# Reading a nanobody–target interface, one substitution at a time

Our target is an Asp23/Gls24 family envelope stress response protein from an unclassified Spiroplasma, and the sequence shown may be just one domain of it.

Target sequence: MKLIDVDKIAHIIKQVVSITPGVVAFAYSRENKENEDAIALEKDITPAIDVKKIEPNHYGVKIHIISSIHTNIFEVLQEVQHRVKYELEKQMEFDSNFKIDICIDDLISE

The binder is a nanobody, numbered sequentially along the chain shown. Starting design: EVQLVESGGGLVQAGGSLRLSCVASGITFGNYLTAWYRQPPGNERDWVATIHGSRTFYADSVKGRFTVSRDNAKNTLYLQMNSLEPEDTATYYCWDNYDDIWGQGTLVTVSS

A model of the two together, with the target as the first chain:
Amino acid sequence: MKLIDVDKIAHIIKQVVSITPGVVAFAYSRENKENEDAIALEKDITPAIDVKKIEPNHYGVKIHIISSIHTNIFEVLQEVQHRVKYELEKQMEFDSNFKIDICIDDLISE
Amino acid sequence: EVQLVESGGGLVQAGGSLRLSCVASGITFGNYLTAWYRQPPGNERDWVATIHGSRTFYADSVKGRFTVSRDNAKNTLYLQMNSLEPEDTATYYCWDNYDDIWGQGTLVTVSS
Repeated sequence: MKLIDVDKIAHIIKQVVSITPGVVAFAYSRENKENEDAIALEKDITPAIDVKKIEPNHYGVKIHIISSIHTNIFEVLQEVQHRVKYELEKQMEFDSNFKIDICIDDLISE
Repeated sequence: EVQLVESGGGLVQAGGSLRLSCVASGITFGNYLTAWYRQPPGNERDWVATIHGSRTFYADSVKGRFTVSRDNAKNTLYLQMNSLEPEDTATYYCWDNYDDIWGQGTLVTVSS
């Protein structure tokens, strides 16, 4: 079963997420429940993006970041996830549906 | 299935204390970002506290009175609430960022 090409959507994800106040960096997608520190990605953010095919033309996208925001995170992330979803679906001429989840792998102080 | 279950709510007089628990099943909290929120009757859901690893953060309205902690051996998140005030009356929810799931909530009522 072929997954959507992460390289094709990474540009949009980077543009939308990077300008969000409180986003410090993208992080490697690997879960590390025993480690507080995430590994920041500098240029290629594709390792921060996990894509799964849920159904035909319906994809789940999990995006890993390092954040400096610690207040009201759920609402902040909902807004960013909504914007990413819209921009990705627009790029696909609304032929695909996306579920976007942003995971904060590390919190740092500003 | 992944599930969060809050408990420990109840009726308490102002100045009292309660400890809320949030037990996770189907996932392990670990060092993932988790948070407590509350929804006062007839109002929007407000952020209360966040824990990630060893770091904790609090809303100004609860700072110094509430303490969030986690017991990884029991896979349980706690909210210790001291010096409770009537304005702390709300349904309290835990939220897990990694899986984006909420518990069902536990009601805290603080009488004057």

Every structure and every outcome I describe is a model's prediction; none of it has been measured at the bench.

## Threonine 50 to serine

Re: threonine 50 to serine on this binder, the prediction is that it binds the target much more loosely. The working design stays as it is. Thr50 sits in CDR2, where its side chain hydrogen-bonds to the backbone of the target's His70. With serine, the model finds no placement it trusts. Serine keeps the hydroxyl and loses only a methyl group, so the contacts don't explain so large a drop.

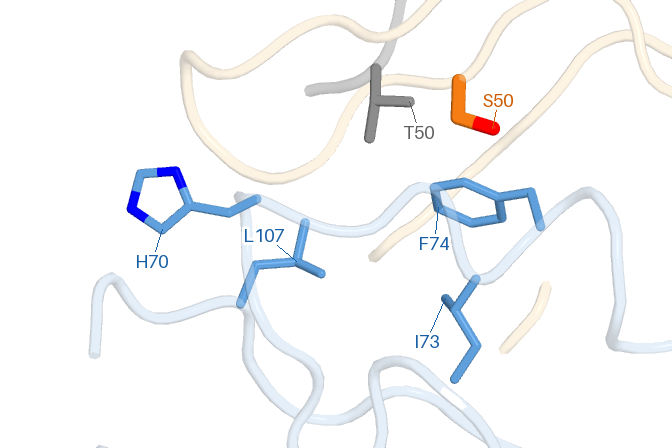
Close-up of threonine 50 to serine, old side chain in gray and new one in orange, with target residues His70, Ile73, Phe74 and Leu107 in blue. Throughout, dashed lines are the polar contacts of just the one model drawn; only those that persist from model to model count as bonds in the text.

## Histidine 52 to leucine

Flagging histidine 52 to leucine: probably tighter than the working design, by the model's estimate, and so it becomes the new one. His52, also in CDR2, hydrogen-bonds to the backbone of the target's Asp105 and packs against Asp105, Asp106 and Leu107. Leu52 gives up that bond but still packs on Asp106 and Leu107. Elsewhere, the binder's Asn31 gains a bond to the backbone of Glu34, while Thr50 loses its bond to His70. My inference is that a greasy side chain simply suits Leu107 better.

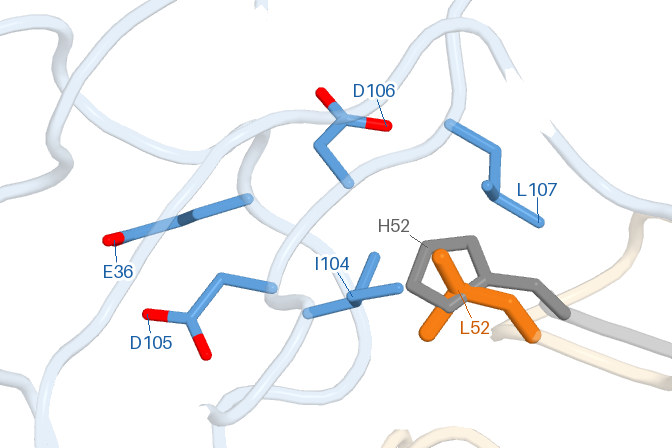
Close-up of histidine 52 to leucine, with target residues Glu36, Ile104, Asp105, Asp106 and Leu107.

## Arginine 55 to methionine, with aspartate 100 to leucine

The short version for arginine 55 to methionine plus aspartate 100 to leucine: likely much worse binding, as predicted. We set this candidate aside. In the working design, Arg55 in CDR2 forms a salt bridge with the target's Asp106 and bonds to the backbone of Leu107. Asp100, in CDR3, sits near the target's Asp101, negative beside negative. The model can't settle on a pose for the double variant. Leucine may be a poor neighbor for a charged aspartate, but the two substitutions came together, so neither takes the blame.

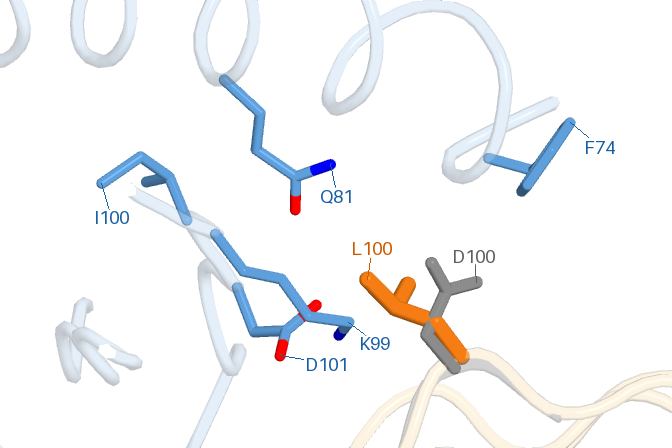
Close-up of aspartate 100 to leucine, the variant laid onto the earlier design's pose, with target residues Phe74, Gln81, Lys99, Ile100 and Asp101.

## Leucine 33 to arginine

The sequence containing leucine 33 to arginine is predicted to bind the target far more loosely, and the working design holds. Leu33 in CDR1 packs on three greasy target residues: Ile73, Ile104 and Leu107. With arginine there, no reliable pose emerges. The likely reason is that a long, positively charged side chain is a bad match for a nonpolar patch.

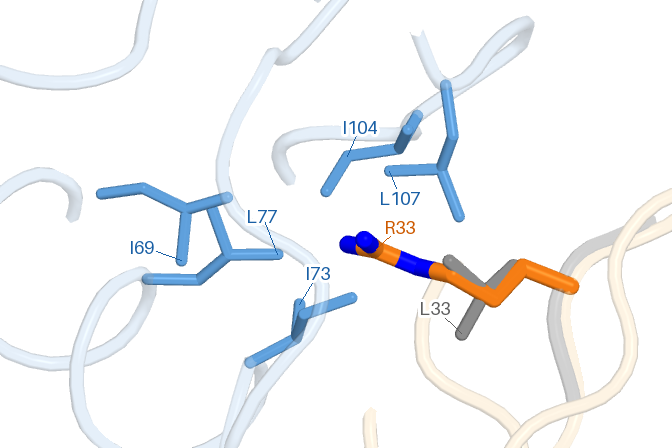
Close-up of leucine 33 to arginine, the variant laid onto the earlier design's pose, with target residues Ile69, Ile73, Leu77, Ile104 and Leu107.

## Asparagine 31 to glycine, with leucine 52 to histidine

The change of asparagine 31 to glycine together with leucine 52 to histidine seems to hurt, in the model's view, so we don't keep it. Asn31, in CDR1, uses its side chain to bond to the backbones of the target's Lys33 and Glu34. Gly31 has no side chain to do that, and keeps only a backbone-to-backbone bond with Lys33. His52 regains the bond to Asp105's backbone, and Thr50 regains its bond to His70. Against that, the binder's Leu33 loses its packing on Leu107, and Tyr37 its bond to Asn72. Losing the asparagine side chain may matter, but this pair can't separate it from the histidine.

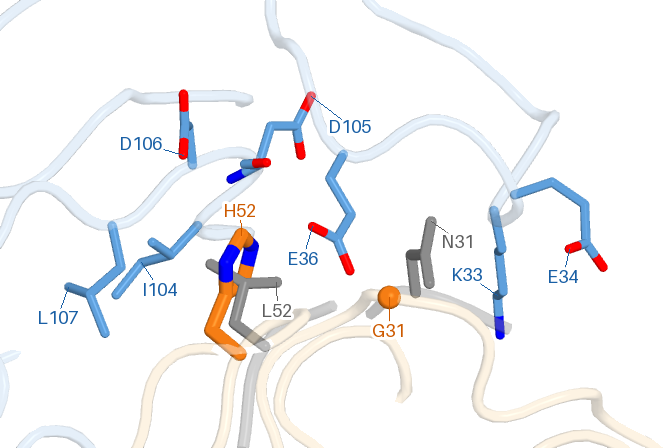
Close-up of leucine 52 to histidine and asparagine 31 to glycine, with target residues Lys33, Glu34, Glu36, Ile104, Asp105, Asp106 and Leu107.

## Arginine 55 to aspartate, with phenylalanine 57 to valine

A note on arginine 55 to aspartate with phenylalanine 57 to valine: with both in place, the binder plausibly binds the target about the same, by prediction. The working design carries on unchanged. Look at what is given up, though. Arg55's salt bridge becomes an aspartate facing the target's Asp106, like charge to like charge. Phe57, also in CDR2, packs on the target's His70 and Leu107; Val57 reaches only His70. I would expect a loss from that, and the contacts don't explain why none is predicted.

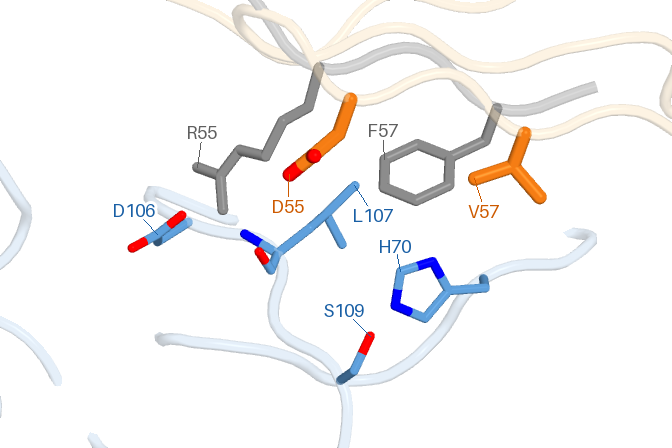
Close-up of arginine 55 to aspartate and phenylalanine 57 to valine, with target residues His70, Asp106, Leu107 and Ser109.

## Aspartate 100 to glutamate

Re: aspartate 100 to glutamate on this binder, it is predicted to bind the target just like the working design, which we keep. The CDR3 side chain grows a little and now packs on the target's Asp101, but it is still a negative charge beside a negative charge. That unchanged charge probably accounts for the flat result.

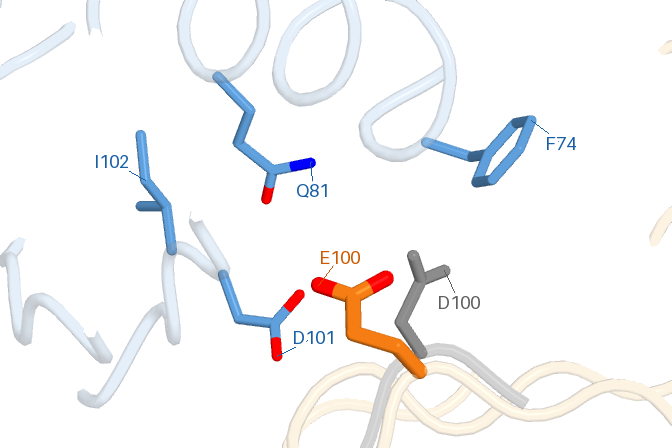
Close-up of aspartate 100 to glutamate, with target residues Phe74, Gln81, Asp101 and Ile102.

## Asparagine 31 to tryptophan, with leucine 52 to tyrosine

Flagging asparagine 31 to tryptophan with leucine 52 to tyrosine: probably looser than the working design, the model says, so it goes no further. Yet the contact list grows. Trp31 packs along the target's Lys33, Glu34, Asn35 and Glu36. Tyr52 bonds to Lys33 and to the backbones of Glu36 and Asp105, and it still packs on Asp106 and Leu107. The contacts don't explain the decline. What they do show is that more contacts need not mean tighter predicted binding.

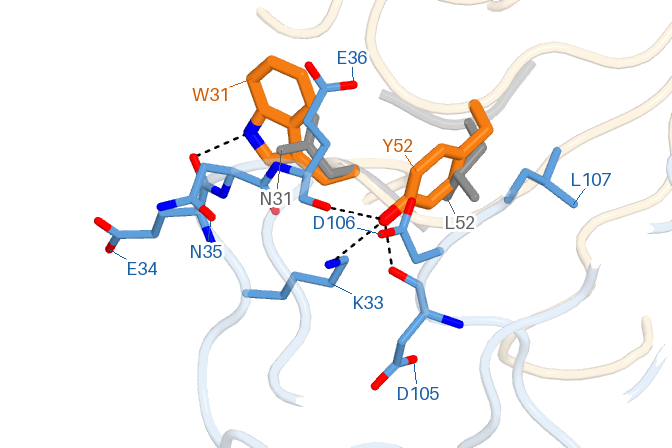
Close-up of leucine 52 to tyrosine and asparagine 31 to tryptophan, with target residues Lys33, Glu34, Asn35, Glu36, Asp105, Asp106 and Leu107.

## Arginine 55 to tyrosine

The short version for arginine 55 to tyrosine: likely much worse binding, again as predicted, and the arginine stays. This time position 55 changes alone. The salt bridge to the target's Asp106 and the bond to Leu107's backbone have no trustworthy replacement, because the model can't place the variant with confidence. Lost charge can't be the whole story, since the aspartate candidate lost it too and held level. The contacts leave this one open.

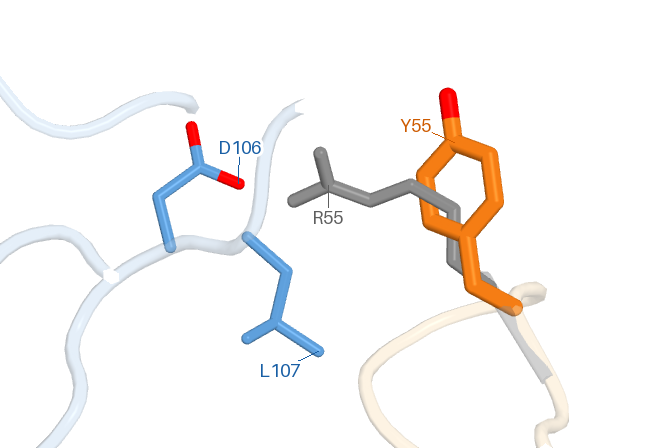
Close-up of arginine 55 to tyrosine, with target residues Asp106 and Leu107.

## Phenylalanine 29 to histidine, with phenylalanine 57 to histidine

The sequence containing phenylalanine 29 to histidine and phenylalanine 57 to histidine is predicted to bind the target more tightly, and it becomes the working design. Phe29 in CDR1 has no lasting contact with the target; His29 just grazes the target's Asn32 and Lys33. His57 keeps its packing on His70 but gives up Leu107. Nearby, the binder's Tyr32 now packs on the target's His64 and Cys103. That CDR1 packing may be part of the gain, but we can't say which histidine deserves credit.

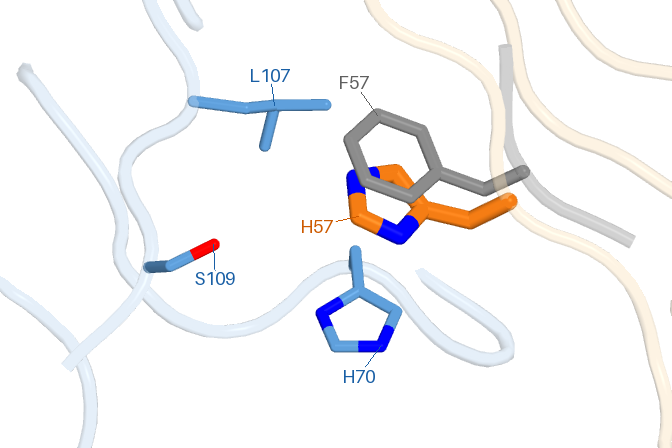
Close-up of phenylalanine 57 to histidine, with target residues His70, Leu107 and Ser109.

## Threonine 50 to valine, with aspartate 100 to tyrosine

The change of threonine 50 to valine with aspartate 100 to tyrosine seems to hurt badly, in the model's estimate. The working design stands. Tyr100 does find partners, packing on the target's Gln81, Asp101 and Ile102. Val50, however, makes no steady contact, and its side chain can't form the hydrogen bond that Thr50 makes to His70's backbone. The binder's Leu33 also lets go of Ile73. The missing bond may contribute, though the tyrosine isn't cleared.

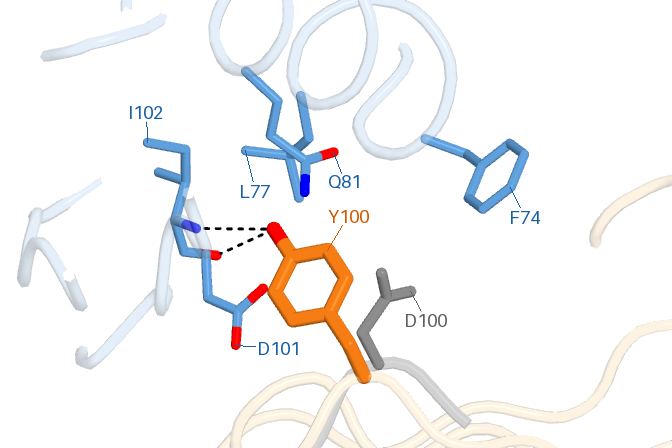
Close-up of aspartate 100 to tyrosine, with target residues Phe74, Leu77, Gln81, Asp101 and Ile102.

## Histidine 57 to tyrosine, with aspartate 100 to asparagine

A note on histidine 57 to tyrosine with aspartate 100 to asparagine: with both in place, the binder plausibly binds the target better, by prediction, and we carry both forward. Tyr57 packs on the target's His70 and also recovers Leu107. Asn100 hydrogen-bonds to the target's Asp101, where the old aspartate only set two negative charges side by side. Removing that clash of charge is a sensible explanation, but the tyrosine may share the credit.

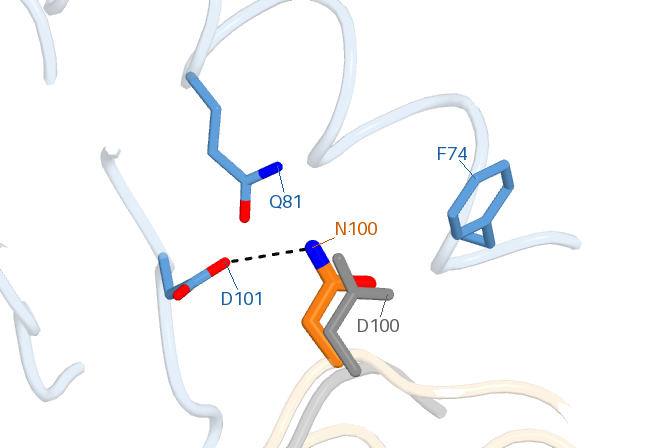
Close-up of aspartate 100 to asparagine, with target residues Phe74, Gln81 and Asp101.

## Glycine 30 to aspartate, with asparagine 100 to arginine

Re: glycine 30 to aspartate and asparagine 100 to arginine on this binder, the model predicts much looser binding, and we stay with the working design. Gly30 in CDR1 only brushes the target's Asn32 and Lys33, while Asn100 holds its bond to Asp101. On charge alone, an arginine near Asp101 sounds attractive. Even so, no dependable pose appears, and the contacts can't tell us which substitution is responsible.

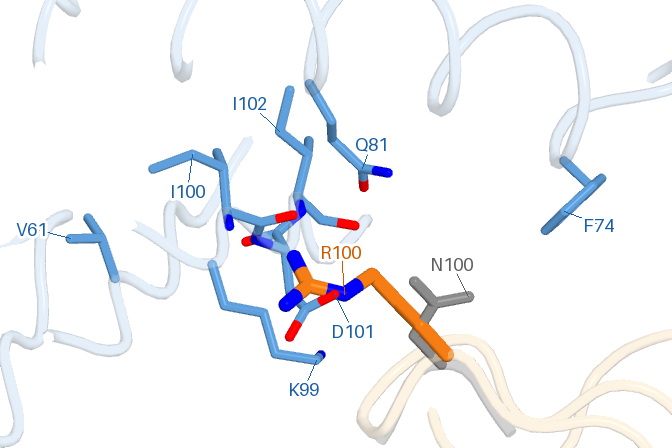
Close-up of asparagine 100 to arginine, the variant laid onto the earlier design's pose, with target residues Val61, Phe74, Gln81, Lys99, Ile100, Asp101 and Ile102.

## Tyrosine 32 to glutamate, with asparagine 97 to leucine

Flagging tyrosine 32 to glutamate with asparagine 97 to leucine: probably far looser than the working design, on the model's reading, so neither is kept. Tyr32 bonds to the backbone of the target's Arg30 and packs on Lys33, His64, Cys103 and Asp105. Asn97, in CDR3, bonds to the backbones of Ile102 and Ile104. The model has no confidence in where the variant sits. Leucine's side chain can't hydrogen-bond, which may be part of the trouble, but the pair doesn't isolate it.

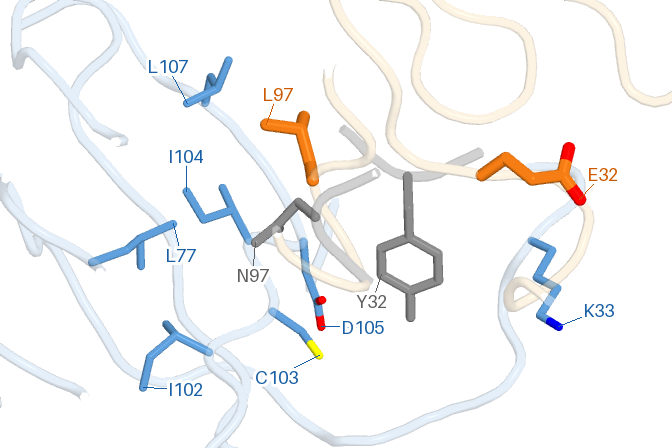
Close-up of asparagine 97 to leucine and tyrosine 32 to glutamate, with target residues Lys33, Leu77, Ile102, Cys103, Ile104, Asp105 and Leu107.

## Asparagine 31 to arginine, with leucine 33 to alanine

The short version for asparagine 31 to arginine plus leucine 33 to alanine: likely worse binding, by prediction, and the working design remains. Arg31 lands beside the target's Arg30, positive next to positive, though it does bond to Lys33's backbone. Ala33 only skims Ile104, where Leu33 packed on Ile73, Ile104 and Leu107. Alanine is probably too small to fill that greasy patch, although the arginine could be adding to the loss.

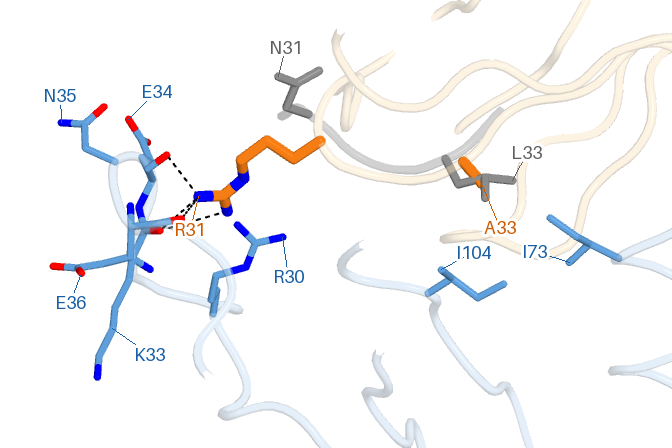
Close-up of asparagine 31 to arginine and leucine 33 to alanine, with target residues Arg30, Lys33, Glu34, Asn35, Glu36, Ile73 and Ile104.

## Tyrosine 32 to arginine

The sequence containing tyrosine 32 to arginine is predicted to bind the target with unchanged tightness, so the working design keeps its tyrosine. That is a surprise on paper. Arg32 holds no steady contact with the target, and the backbone bonds from the binder's His29 and Asn31 to Lys33 disappear as well. The contacts don't explain how the prediction stays level.

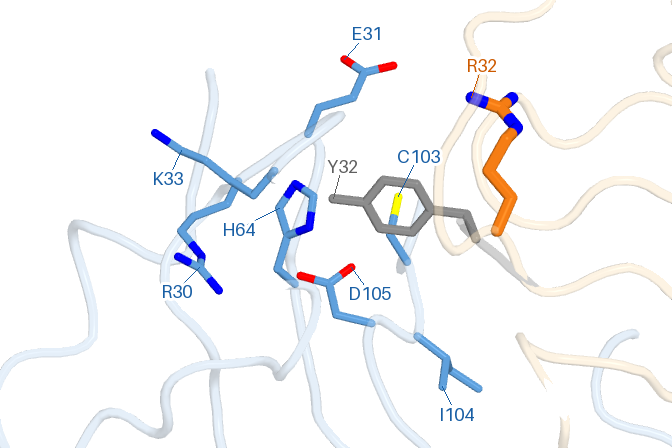
Close-up of tyrosine 32 to arginine, with target residues Arg30, Glu31, Lys33, His64, Cys103, Ile104 and Asp105.

## Threonine 50 to leucine

The change of threonine 50 to leucine seems to hurt, the model suggests, and threonine stays. Leu50 loses the bond to His70's backbone and only lightly touches the target's Ile73 and Leu107. The binder's Leu33 also stops packing on Leu107. A bulkier side chain that can't hydrogen-bond is a reasonable suspect.

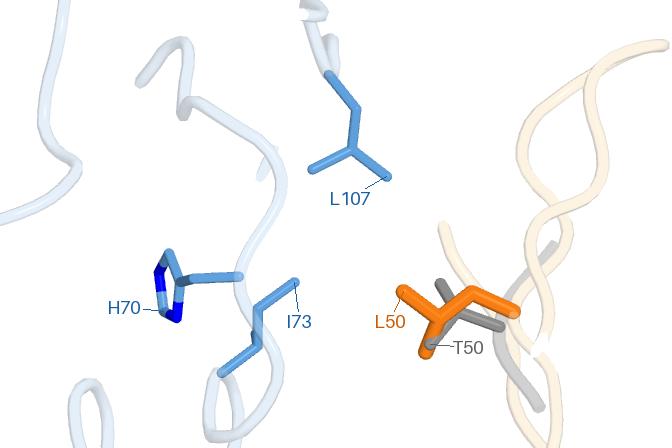
Close-up of threonine 50 to leucine, with target residues His70, Ile73 and Leu107.

## Threonine 50 to valine, with tryptophan 95 to tyrosine

A note on threonine 50 to valine with tryptophan 95 to tyrosine: with both in place, the binder plausibly binds the target much worse, by prediction, and we leave it behind. Trp95 in CDR3 packs on the target's Ile73 and Phe74; Tyr95 makes no steady contact at all. Val50 merely grazes Ile69 and Leu107. The smaller, more polar tyrosine may fill the greasy site less well, but the valine shares the suspicion.

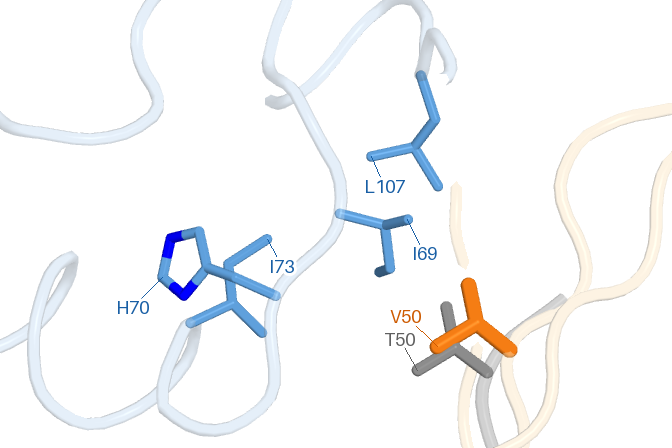
Close-up of threonine 50 to valine, with target residues Ile69, His70, Ile73 and Leu107.

## Asparagine 31 to glycine, with asparagine 97 to tyrosine

Re: asparagine 31 to glycine and asparagine 97 to tyrosine on this binder, much looser binding is predicted, and the working design stands. The whole pose shifts. Gly31 has no steady contact, and Tyr97 trades its predecessor's bonds to the backbones of Ile102 and Ile104 for a light touch on Ile69 and Phe74. Tyrosine is much larger than asparagine and may not fit there, though glycine could also play a part.

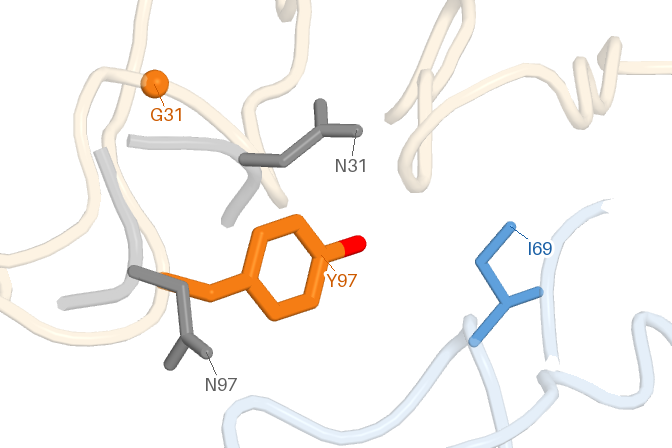
Close-up of asparagine 97 to tyrosine and asparagine 31 to glycine, the old binder laid onto the new pose, with target residue Ile69.

## The final design

The best design overall is the one with His29, Leu52, Tyr57 and Asn100, and it is predicted to bind far more tightly than the start. Its sequence: EVQLVESGGGLVQAGGSLRLSCVASGITHGNYLTAWYRQPPGNERDWVATILGSRTYYADSVKGRFTVSRDNAKNTLYLQMNSLEPEDTATYYCWDNYDNIWGQGTLVTVSS

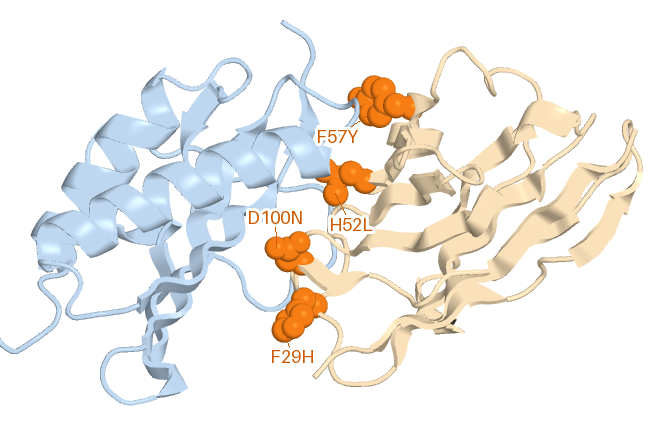
The whole final complex, target in pale blue and binder in pale orange, with the side chains that differ from the start shown as orange spheres.

## What this target wants from a binder

The predictions favor a greasy core with polar contacts around it. At the core, they favor leucine at 33 against the target's Ile73, Ile104 and Leu107: arginine alone does great damage, and alanine does worse in a pair. Tryptophan at 95 looks worth keeping on Ile73 and Phe74, though its only test came alongside a change at 50. Leucine at 52 is favored over histidine, while tyrosine there failed only in company.

Position 50 favors threonine. Serine and leucine each lose ground alone, and valine does so in two pairs. The bond to His70 isn't the full reason, since it vanished when leucine 52 brought an improvement.

In CDR3, asparagine at 97 suits the exposed backbone of Ile102 and Ile104, and both replacements fell far behind, each in a pair. At 100, beside Asp101, a small polar side chain without charge looks best. Glutamate changes nothing, and leucine, tyrosine and arginine all sit in candidates that drop sharply.

Asparagine at 31 is the safe choice, as every pair replacing it does worse. Arginine at 55 pairs with acidic Glu36 and Asp106 in the final design; tyrosine is strongly disfavored, yet aspartate held level beside valine 57. Position 57 is more forgiving, with tyrosine in the best design, and position 32 tolerates arginine.

What the predictions advise avoiding is charge in the greasy patch, bulk at 50, and the assumption that more contacts mean a better binder.